# Nanobody substitutions against deoxynucleotide monophosphate kinase

The target is deoxynucleotide monophosphate kinase: MKQILIGLSGRARTGKTTAANHLANVHGLQAYAFADPLRDGLMQIFNLSPCDFDDARKEQPIDWLGRSPRELMQSLGTEWGRDMVHPELWLLLAEQNLEFLAQAYDTATGFVISDLRFENEADFVRKRGGIVLHILRSDAAEVNPHVSESGIGIQDNDLVLHNNGSLDDLFDQIDEHFTALTARSRINAA

Starting nanobody (VHH), numbered sequentially along the chain: EVQLVESGGGLVQAGGSLRLFCAASGFTTDKFISAWLRQAPGKRREWVATIYYGGGTYYADSVKDRFTISRDNAKNTVSLQMNSLKPEDTAIYFCARSLFIASAIHDGTYAYWGQGTQVTVSS

The predicted pose of the binder on its target:
């Protein structure tokens, strides 16, 4: 895949969604989540809407069923998918879906995976020549820098953003890193 | 090439109606779902409505029962009928397509976007 691949790592409220949206809106990356096929499946099976997976509504039991979308994601995603079907089910699907999207959306600069949670997800990104981008709060930077706030290890080729509360500062760091990555990719692709 | 073009925007008084159209061309698959999103001045882009390739429709709570999304496959168009318009509906309206019905947390899940059409609702 010649398109750029970025994975975002960091704790909740570190600005991952804001960073993913900036990369998409300004730099032409398409967002992908490992749970995308799971959410779509649940929407079709249970007649849910995209809004049912918003942070506030995801925890609310569905009136006619008595289970929340979060509970359905846990049961289908982990207890069935990873535990019964294949430990890397959602990574295997991501490989197929990203390959399809790369062919169908050939004008995209690349993809951003918006919420890395596990080491194997970070490895998926790195193994495909992608870059893991860790978002840290600056006061956390004086702690051990070898572990991100999400618990995913920071490796030598990974990049780090420091979120000090300013969106302009966060976007500037994203833009600087992205410009460096695209300059490197053009040289290597030539 | 692949293109989405919106039309039908304009100025309307509160309580009025408008119908937006999105013409699609250059697509080689109908696996993509179609959606409308909108962006008011100074606000984040927000999802409005989606029509699934199987015909299912989904709406944001703020527009439910006032807006209707529909598709005409023969004309390769998607439309948004907007009734009982309110000043808070004032925005640039975009049509978009994606492979997944996308999490509400990511604008970037949509692969294709139109340029947008302005809707202004006066009080």
């Amino acid at each position: 895949m010649k398109q750029i691949l970025i994975g975002l790592s960091g704790r909740a409220r570190t600005g991952k969604t804001t960073a993913a949206n900036h990369l998409a809106n300004v730099h032409g990356l398409q967002a992908y989540a490992f749970a995308d096929p799971l959410r779509d499946g649940l929407m079709q099976i249970f007649n849910l809407s995209p809004c049912d997976f918003d942070d506030a509504r995801k925890e609310q039991p569905i009136d006619w069923l008595g289970r929340s979308p979060r509970e359905l994601m846990q049961s289908l995603g982990t207890e069935w998918g990873r535990d019964m079907v294949h430990p890397e089910l959602w990574l295997l699907l991501a490989e197929q879906n990203l390959e399809f999207l790369a062919q169908a959306y050939d004008t995209a600069t690349g993809f951003v995976i918006s919420d890395l949670r596990f080491e194997n997800e970070a490895d998926f990104v790195r193994k495909r020549g992608g870059i893991v981008l860790h978002i840290l709060r600056s006061d956390a930077a004086e702690v051990n820098p070898h572990v991100s706030e999400s618990g995913i290890g920071i490796q030598d080729n990974d990049l780090v953003l420091h979120n000090n509360g300013s969106l302009d500062d966060l976007f500037d760091q994203i833009d600087e890193h992205f410009t460096a990555l695209t300059a490197r990719s053009r040289i290597n692709a030539a | 090439e692949v293109q989405l073009v919106e039309s039908g925007g304009g100025l309307v008084q509160a309580g009025g109606s408008l119908r937006l159209f999105c013409a699609a061309s250059g697509f080689t698959t109908d696996k993509f779902i179609s959606a409308w999103l909108r962006q008011a001045p100074g606000k984040r882009r927000e999802w409005v409505a989606t029509i699934y390739y199987g015909g299912g429709t989904y709406y944001a709570d703020s527009v439910k029962d006032r807006f209707t999304i529909s598709r005409d496959n023969a004309k390769n168009t998607v439309s948004l009928q907007m009734n009982s318009l309110k000043p808070e509906d004032t925005a640039i309206y975009f049509c978009a397509r994606s492979l997944f019905i996308a999490s509400a947390i990511h604008d970037g899940t949509y692969a294709y976007w139109g340029q947008g059409t302005q809707v202004t609702v006066s009080s």

All structures here are computer models, and the effects on binding are predicted from them rather than measured.

## Design 1

The binder gets serine in place of Phe100 and valine in place of Tyr112, both in CDR3. Its Phe100 lies against target Tyr32, Asp36, Pro37, Asp40 and Asn97, while Tyr112 touches target Tyr105 and hydrogen-bonds to the Ala104 backbone.

The result is a predicted loss, with no reliable binding pose. Removing two rings probably strips away packing, though their separate costs are unknown.

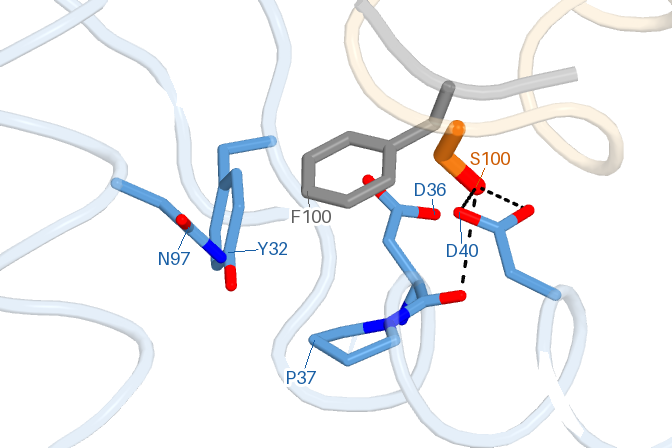
Serine in place of binder Phe100, with the old side chain gray, the new one orange, and target Tyr32, Asp36, Pro37, Asp40 and Asn97 blue. Only one of the repeated predictions is pictured each time, with dashes for its possible hydrogen bonds; some don't hold up in repeat predictions, and the text doesn't count them.

## Design 2

CDR3 takes valine in place of Leu99 and serine in place of Gly108. Leu99 contacts target Phe100 and Leu101, and Gly108 pairs backbone to backbone with target Ala31.

A loss is predicted, and the binder's placement is uncertain. Valine may reach too little of the hydrophobic surface, or serine may crowd the backbone pairing.

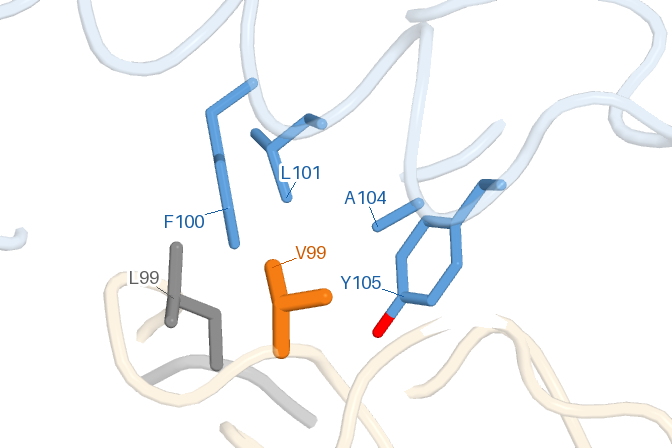
Valine in place of Leu99, near target Phe100, Leu101, Ala104 and Tyr105.

## Design 3

This design has leucine in place of Tyr52 in CDR2 and histidine in place of Phe100. The tyrosine rests on target Gln44, the phenylalanine on the patch around target Tyr32 and Pro37.

The pair gives a predicted loss and no dependable pose. Histidine may be too polar for that patch, but the leucine could also contribute.

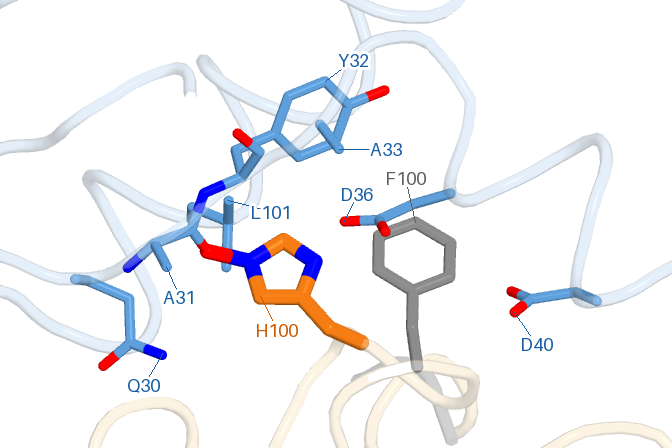
Histidine in place of binder Phe100, near target Tyr32, Asp36 and Asp40.

## Design 4

Tyrosine goes in place of Ala102 and alanine in place of His106, both in CDR3. Ala102 only grazes target Asp40 and Pro50, as His106 does target Thr17 and Asn21.

This is a predicted loss, without a trustworthy pose. Such light contacts do not explain it, although tyrosine may simply lack room.

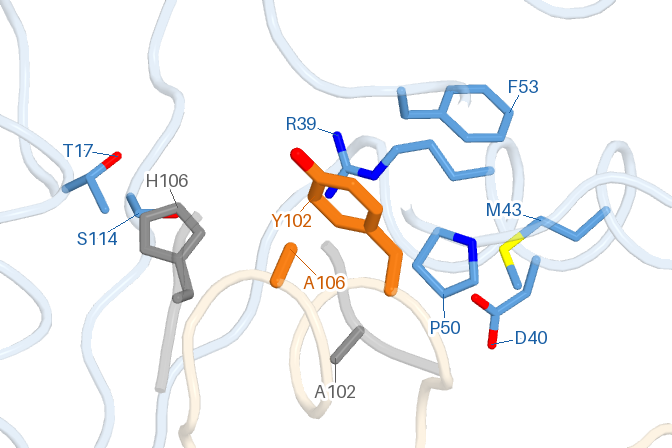
Tyrosine in place of Ala102 and alanine in place of His106, with target Thr17, Asp40 and Pro50.

## Design 5

The substitutions are leucine in place of Ile33 in CDR1 and phenylalanine in place of Tyr112. Ile33 has no consistent target contact, while Tyr112 bonds to the target's Ala104 backbone and leans on its Tyr105.

A predicted gain makes this the parent. Leu33 also lacks a steady partner, and Phe112 packs against target Ala104 and Tyr105. Possibly the tyrosine's hydrogen bond does not repay the cost of taking its hydroxyl out of water, but this design alone cannot assign credit.

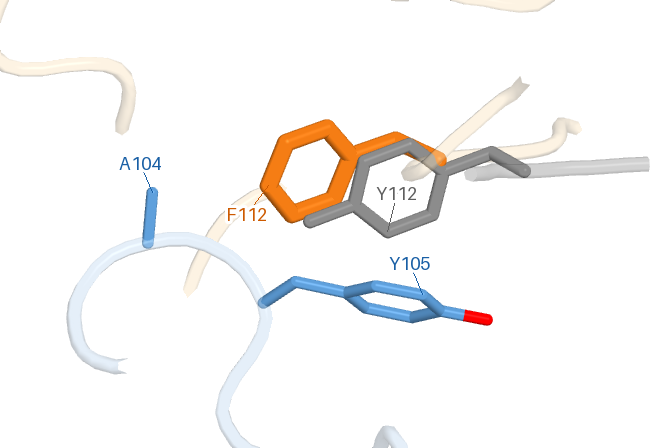
Phenylalanine in place of Tyr112, beside target Ala104 and Tyr105.

## Design 6

CDR3 receives phenylalanine in place of Ile101 and tyrosine in place of Phe112. Ile101 touches target Asp40 and Met43 and bonds to that aspartate through its backbone. Phe112 sits on target Ala104 and Tyr105.

The prediction is a loss, with the pose unresolved. Either the bulk at 101 or the hydroxyl at 112 could be responsible.

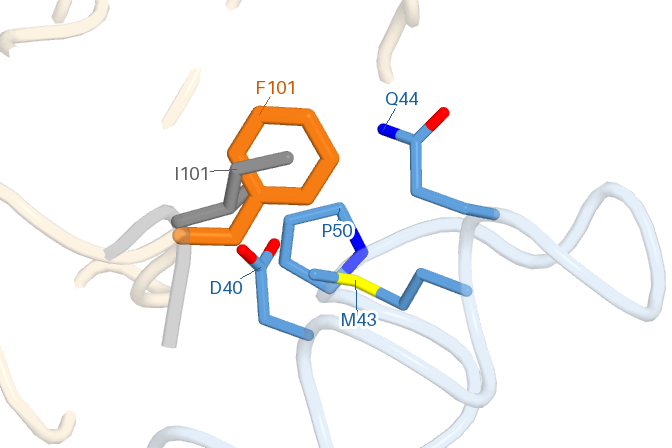
Phenylalanine in place of Ile101, near target Asp40, Met43, Gln44 and Pro50.

## Design 7

Here phenylalanine in place of Ile101 comes alone, at the contact with target Asp40 and Met43.

Predicted binding is about unchanged, and the parent stays. Phe101 keeps the backbone bond and touches target Met43 and Pro50, while binder Tyr52 gains a hydrogen bond to target Asp40. The ring seems tolerated, which points to Tyr112 as the liability in design 6.

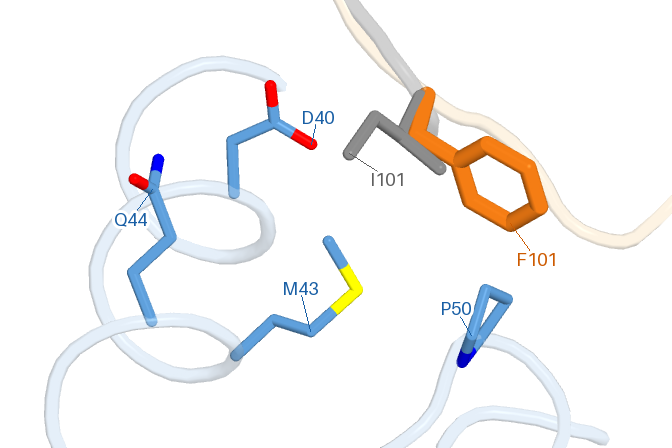
Phenylalanine in place of Ile101, among target Asp40, Met43, Gln44 and Pro50.

## Design 8

The only substitution is valine in place of Leu99, which nestles against target Asn97, Phe100 and Leu101.

It brings a predicted loss. Valine no longer reaches Asn97, and in CDR1, Thr29 loses target Phe100 and Phe32 loses target Leu101. Leucine's extra length appears to support packing by both loops.

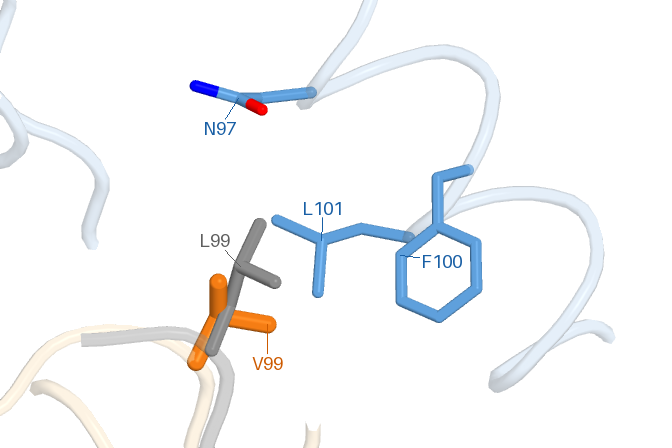
Valine in place of Leu99, facing target Asn97, Phe100 and Leu101.

## Design 9

CDR2 takes arginine in place of Gly56, which makes no lasting contact with the target.

The outcome is a predicted gain, and Arg56 is carried forward. It hydrogen-bonds to target Asn47, so the likely benefit is a long polar side chain reaching a partner that glycine cannot.

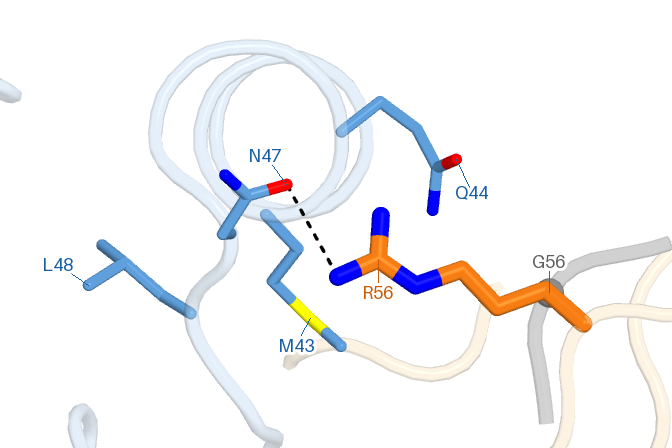
Arginine in place of Gly56, near target Met43, Gln44, Asn47 and Leu48.

## Design 10

Arginine goes in place of binder Phe100, whose ring covers target Tyr32, Asp36, Pro37, Asp40 and Asn97.

The predicted loss is large, and no convincing pose emerges. Despite its aspartates, the patch seems to prefer a nonpolar ring to a positive charge, consistent with the serine and histidine designs.

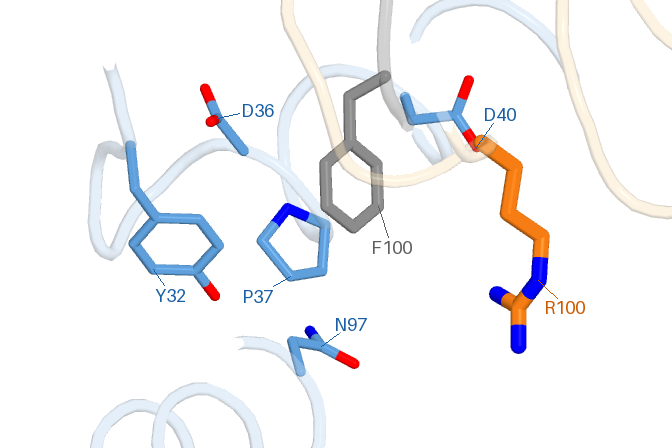
Arginine in place of binder Phe100, with target Tyr32, Asp36, Pro37, Asp40 and Asn97.

## Design 11

This design combines glutamate in place of Asp107 with tyrosine in place of Phe112, both in CDR3. Asp107 just brushes target Asn25, and Phe112 rests on target Tyr105.

Together they produce a large predicted loss. Glu107 skims target Asn21 and Asn25, and Tyr112 regains its bond to the target's Ala104 backbone. These contacts do not explain the drop, though designs 6 and 7 cast suspicion on the tyrosine.

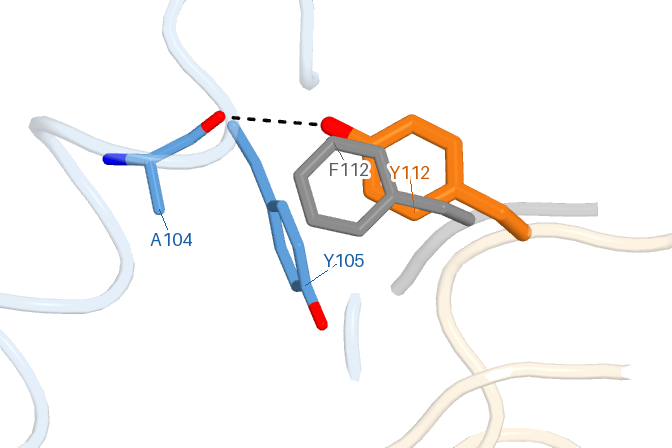
Tyrosine in place of Phe112, beside target Ala104 and Tyr105.

## Design 12

The binder gets isoleucine in place of Leu33 and tryptophan in place of His106. Leu33 scarcely meets target Asp40, whereas His106 packs against and hydrogen-bonds to target Asn21.

The prediction stays roughly level, so neither is kept. Ile33 sits much as leucine does, and Trp106 finds no stable contact. The histidine's bond may be dispensable, unless isoleucine offsets its absence.

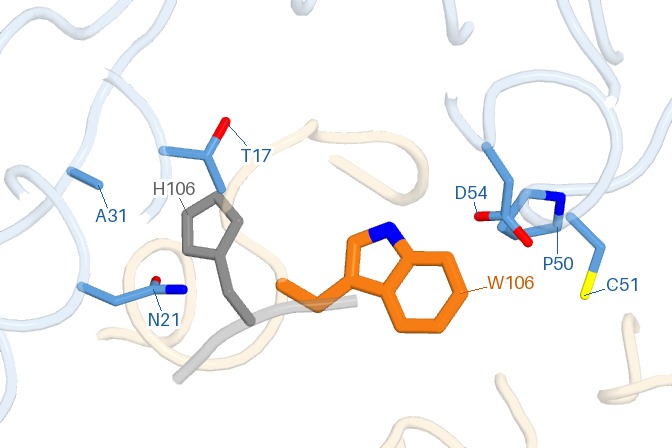
Tryptophan in place of His106, with target Thr17, Asn21 and Ala31.

## Design 13

Phenylalanine in place of Ile101 accompanies tryptophan in place of His106. In the parent, Ile101 engages target Asp40 and Met43, and His106 bonds to target Asn21.

A predicted loss follows. Phe101 adds target Pro50, and Trp106 trades Asn21 for target Thr17 and Ala31. However, backbone hydrogen bonds from binder Ala102 to target Asp40 and from binder Ala111 to target Tyr105 disappear. Two enlarged side chains may be more than CDR3 can accommodate.

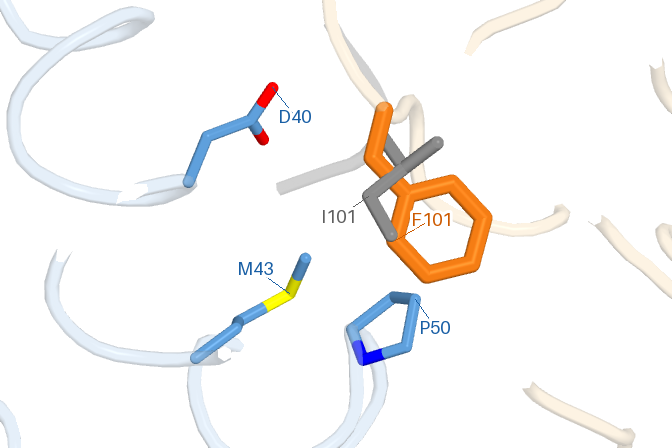
Phenylalanine in place of Ile101, against target Asp40, Met43 and Pro50.

## Design 14

Isoleucine in place of Leu33 comes with glutamate in place of Asp107. The old residues make only glancing contact, with target Asp40 and Asn25 respectively.

This gives a predicted gain and becomes the parent. Ile33 has no regular partner, but Glu107 hydrogen-bonds to target Asn25, plausibly thanks to its extra methylene. Binder Ser103 also picks up target Pro50 as binder Tyr58 lets it go. Glutamate is the likelier contributor, though it is not tested alone and forms no such bond in design 11.

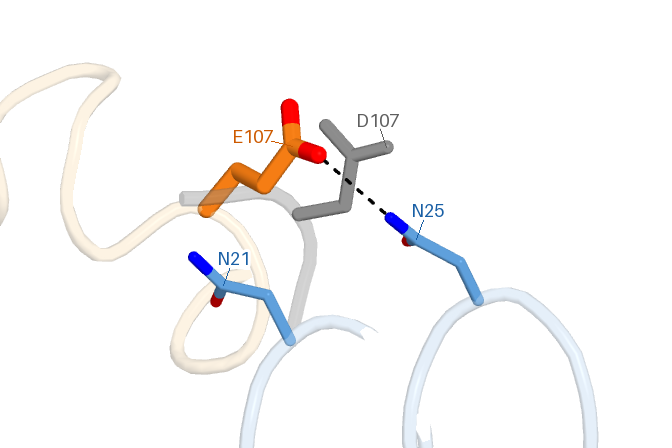
Glutamate in place of Asp107, near target Asn21 and Asn25.

## Design 15

CDR3 has serine in place of Thr109, whose backbone hydrogen-bonds to target Gln30.

The model predicts a loss. That bond survives, but binder Ser103 loses target Pro50, Cys51 and Asp54. Threonine's branched side chain may help hold the loop in shape.

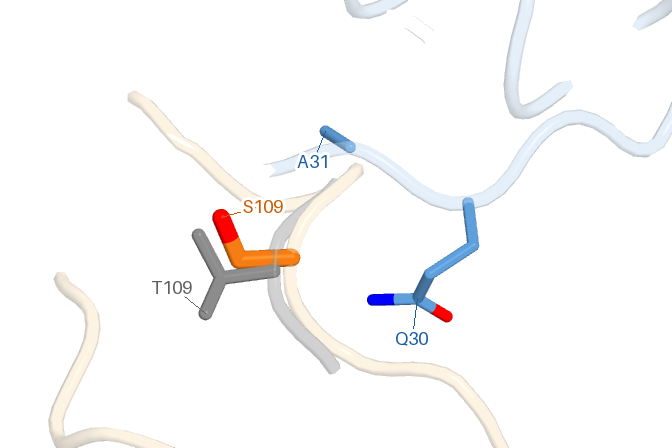
Serine in place of Thr109, beside target Gln30 and Ala31.

## Design 16

The substitutions are aspartate in place of Lys31 in CDR1 and serine in place of Leu99. Both old residues lie on target Phe100, and Leu99 also meets target Asn97 and Leu101.

A large loss is predicted, and the binder shifts position. Asp31 has no persistent contact, Ser99 makes only a backbone bond to target Tyr105, and binder Phe100 leaves target Pro37. Short polar side chains probably cannot cover this hydrophobic surface.

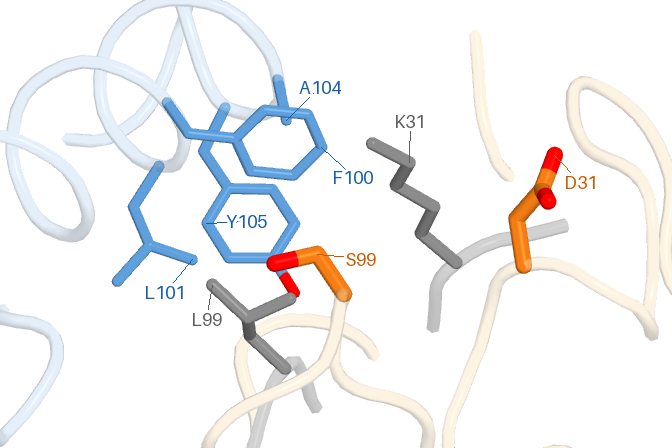
Serine in place of Leu99 and aspartate in place of Lys31, with the parent overlaid on the new pose near target Phe100, Leu101, Ala104 and Tyr105.

## What this target wants from a binder

Design 14 ranks best, with a large predicted gain over the start, from which it differs by Arg56, Glu107 and Phe112.

Its sequence: EVQLVESGGGLVQAGGSLRLFCAASGFTTDKFISAWLRQAPGKRREWVATIYYGGRTYYADSVKDRFTISRDNAKNTVSLQMNSLKPEDTAIYFCARSLFIASAIHEGTYAFWGQGTQVTVSS

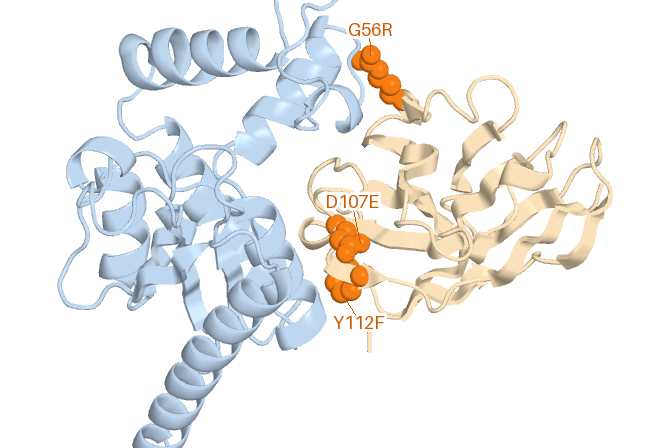
The whole complex, with the target pale blue, the binder pale orange, and binder Arg56, Glu107 and Phe112 as orange spheres.

The predictions favor nonpolar packing by CDR3: phenylalanine at 100 against target Tyr32 and Pro37, leucine at 99 against target Phe100 and Leu101, and phenylalanine at 112 against target Tyr105. Position 101, over target Met43, accepts isoleucine or, as a lone substitution, phenylalanine.

Around this core, they favor long polar side chains: arginine at 56 for target Gln44 and Asn47, and probably glutamate at 107 for target Asn25. Binder Gly108 and Thr109, whose backbones bond to target Ala31 and Gln30, appear worth keeping.

They disfavor polar or charged residues at binder position 100, shorter side chains at 99, serine at 109, and bulky rings at 101 and 106 together. Tyrosine at 112 also looks best avoided, even though it can add a hydrogen bond.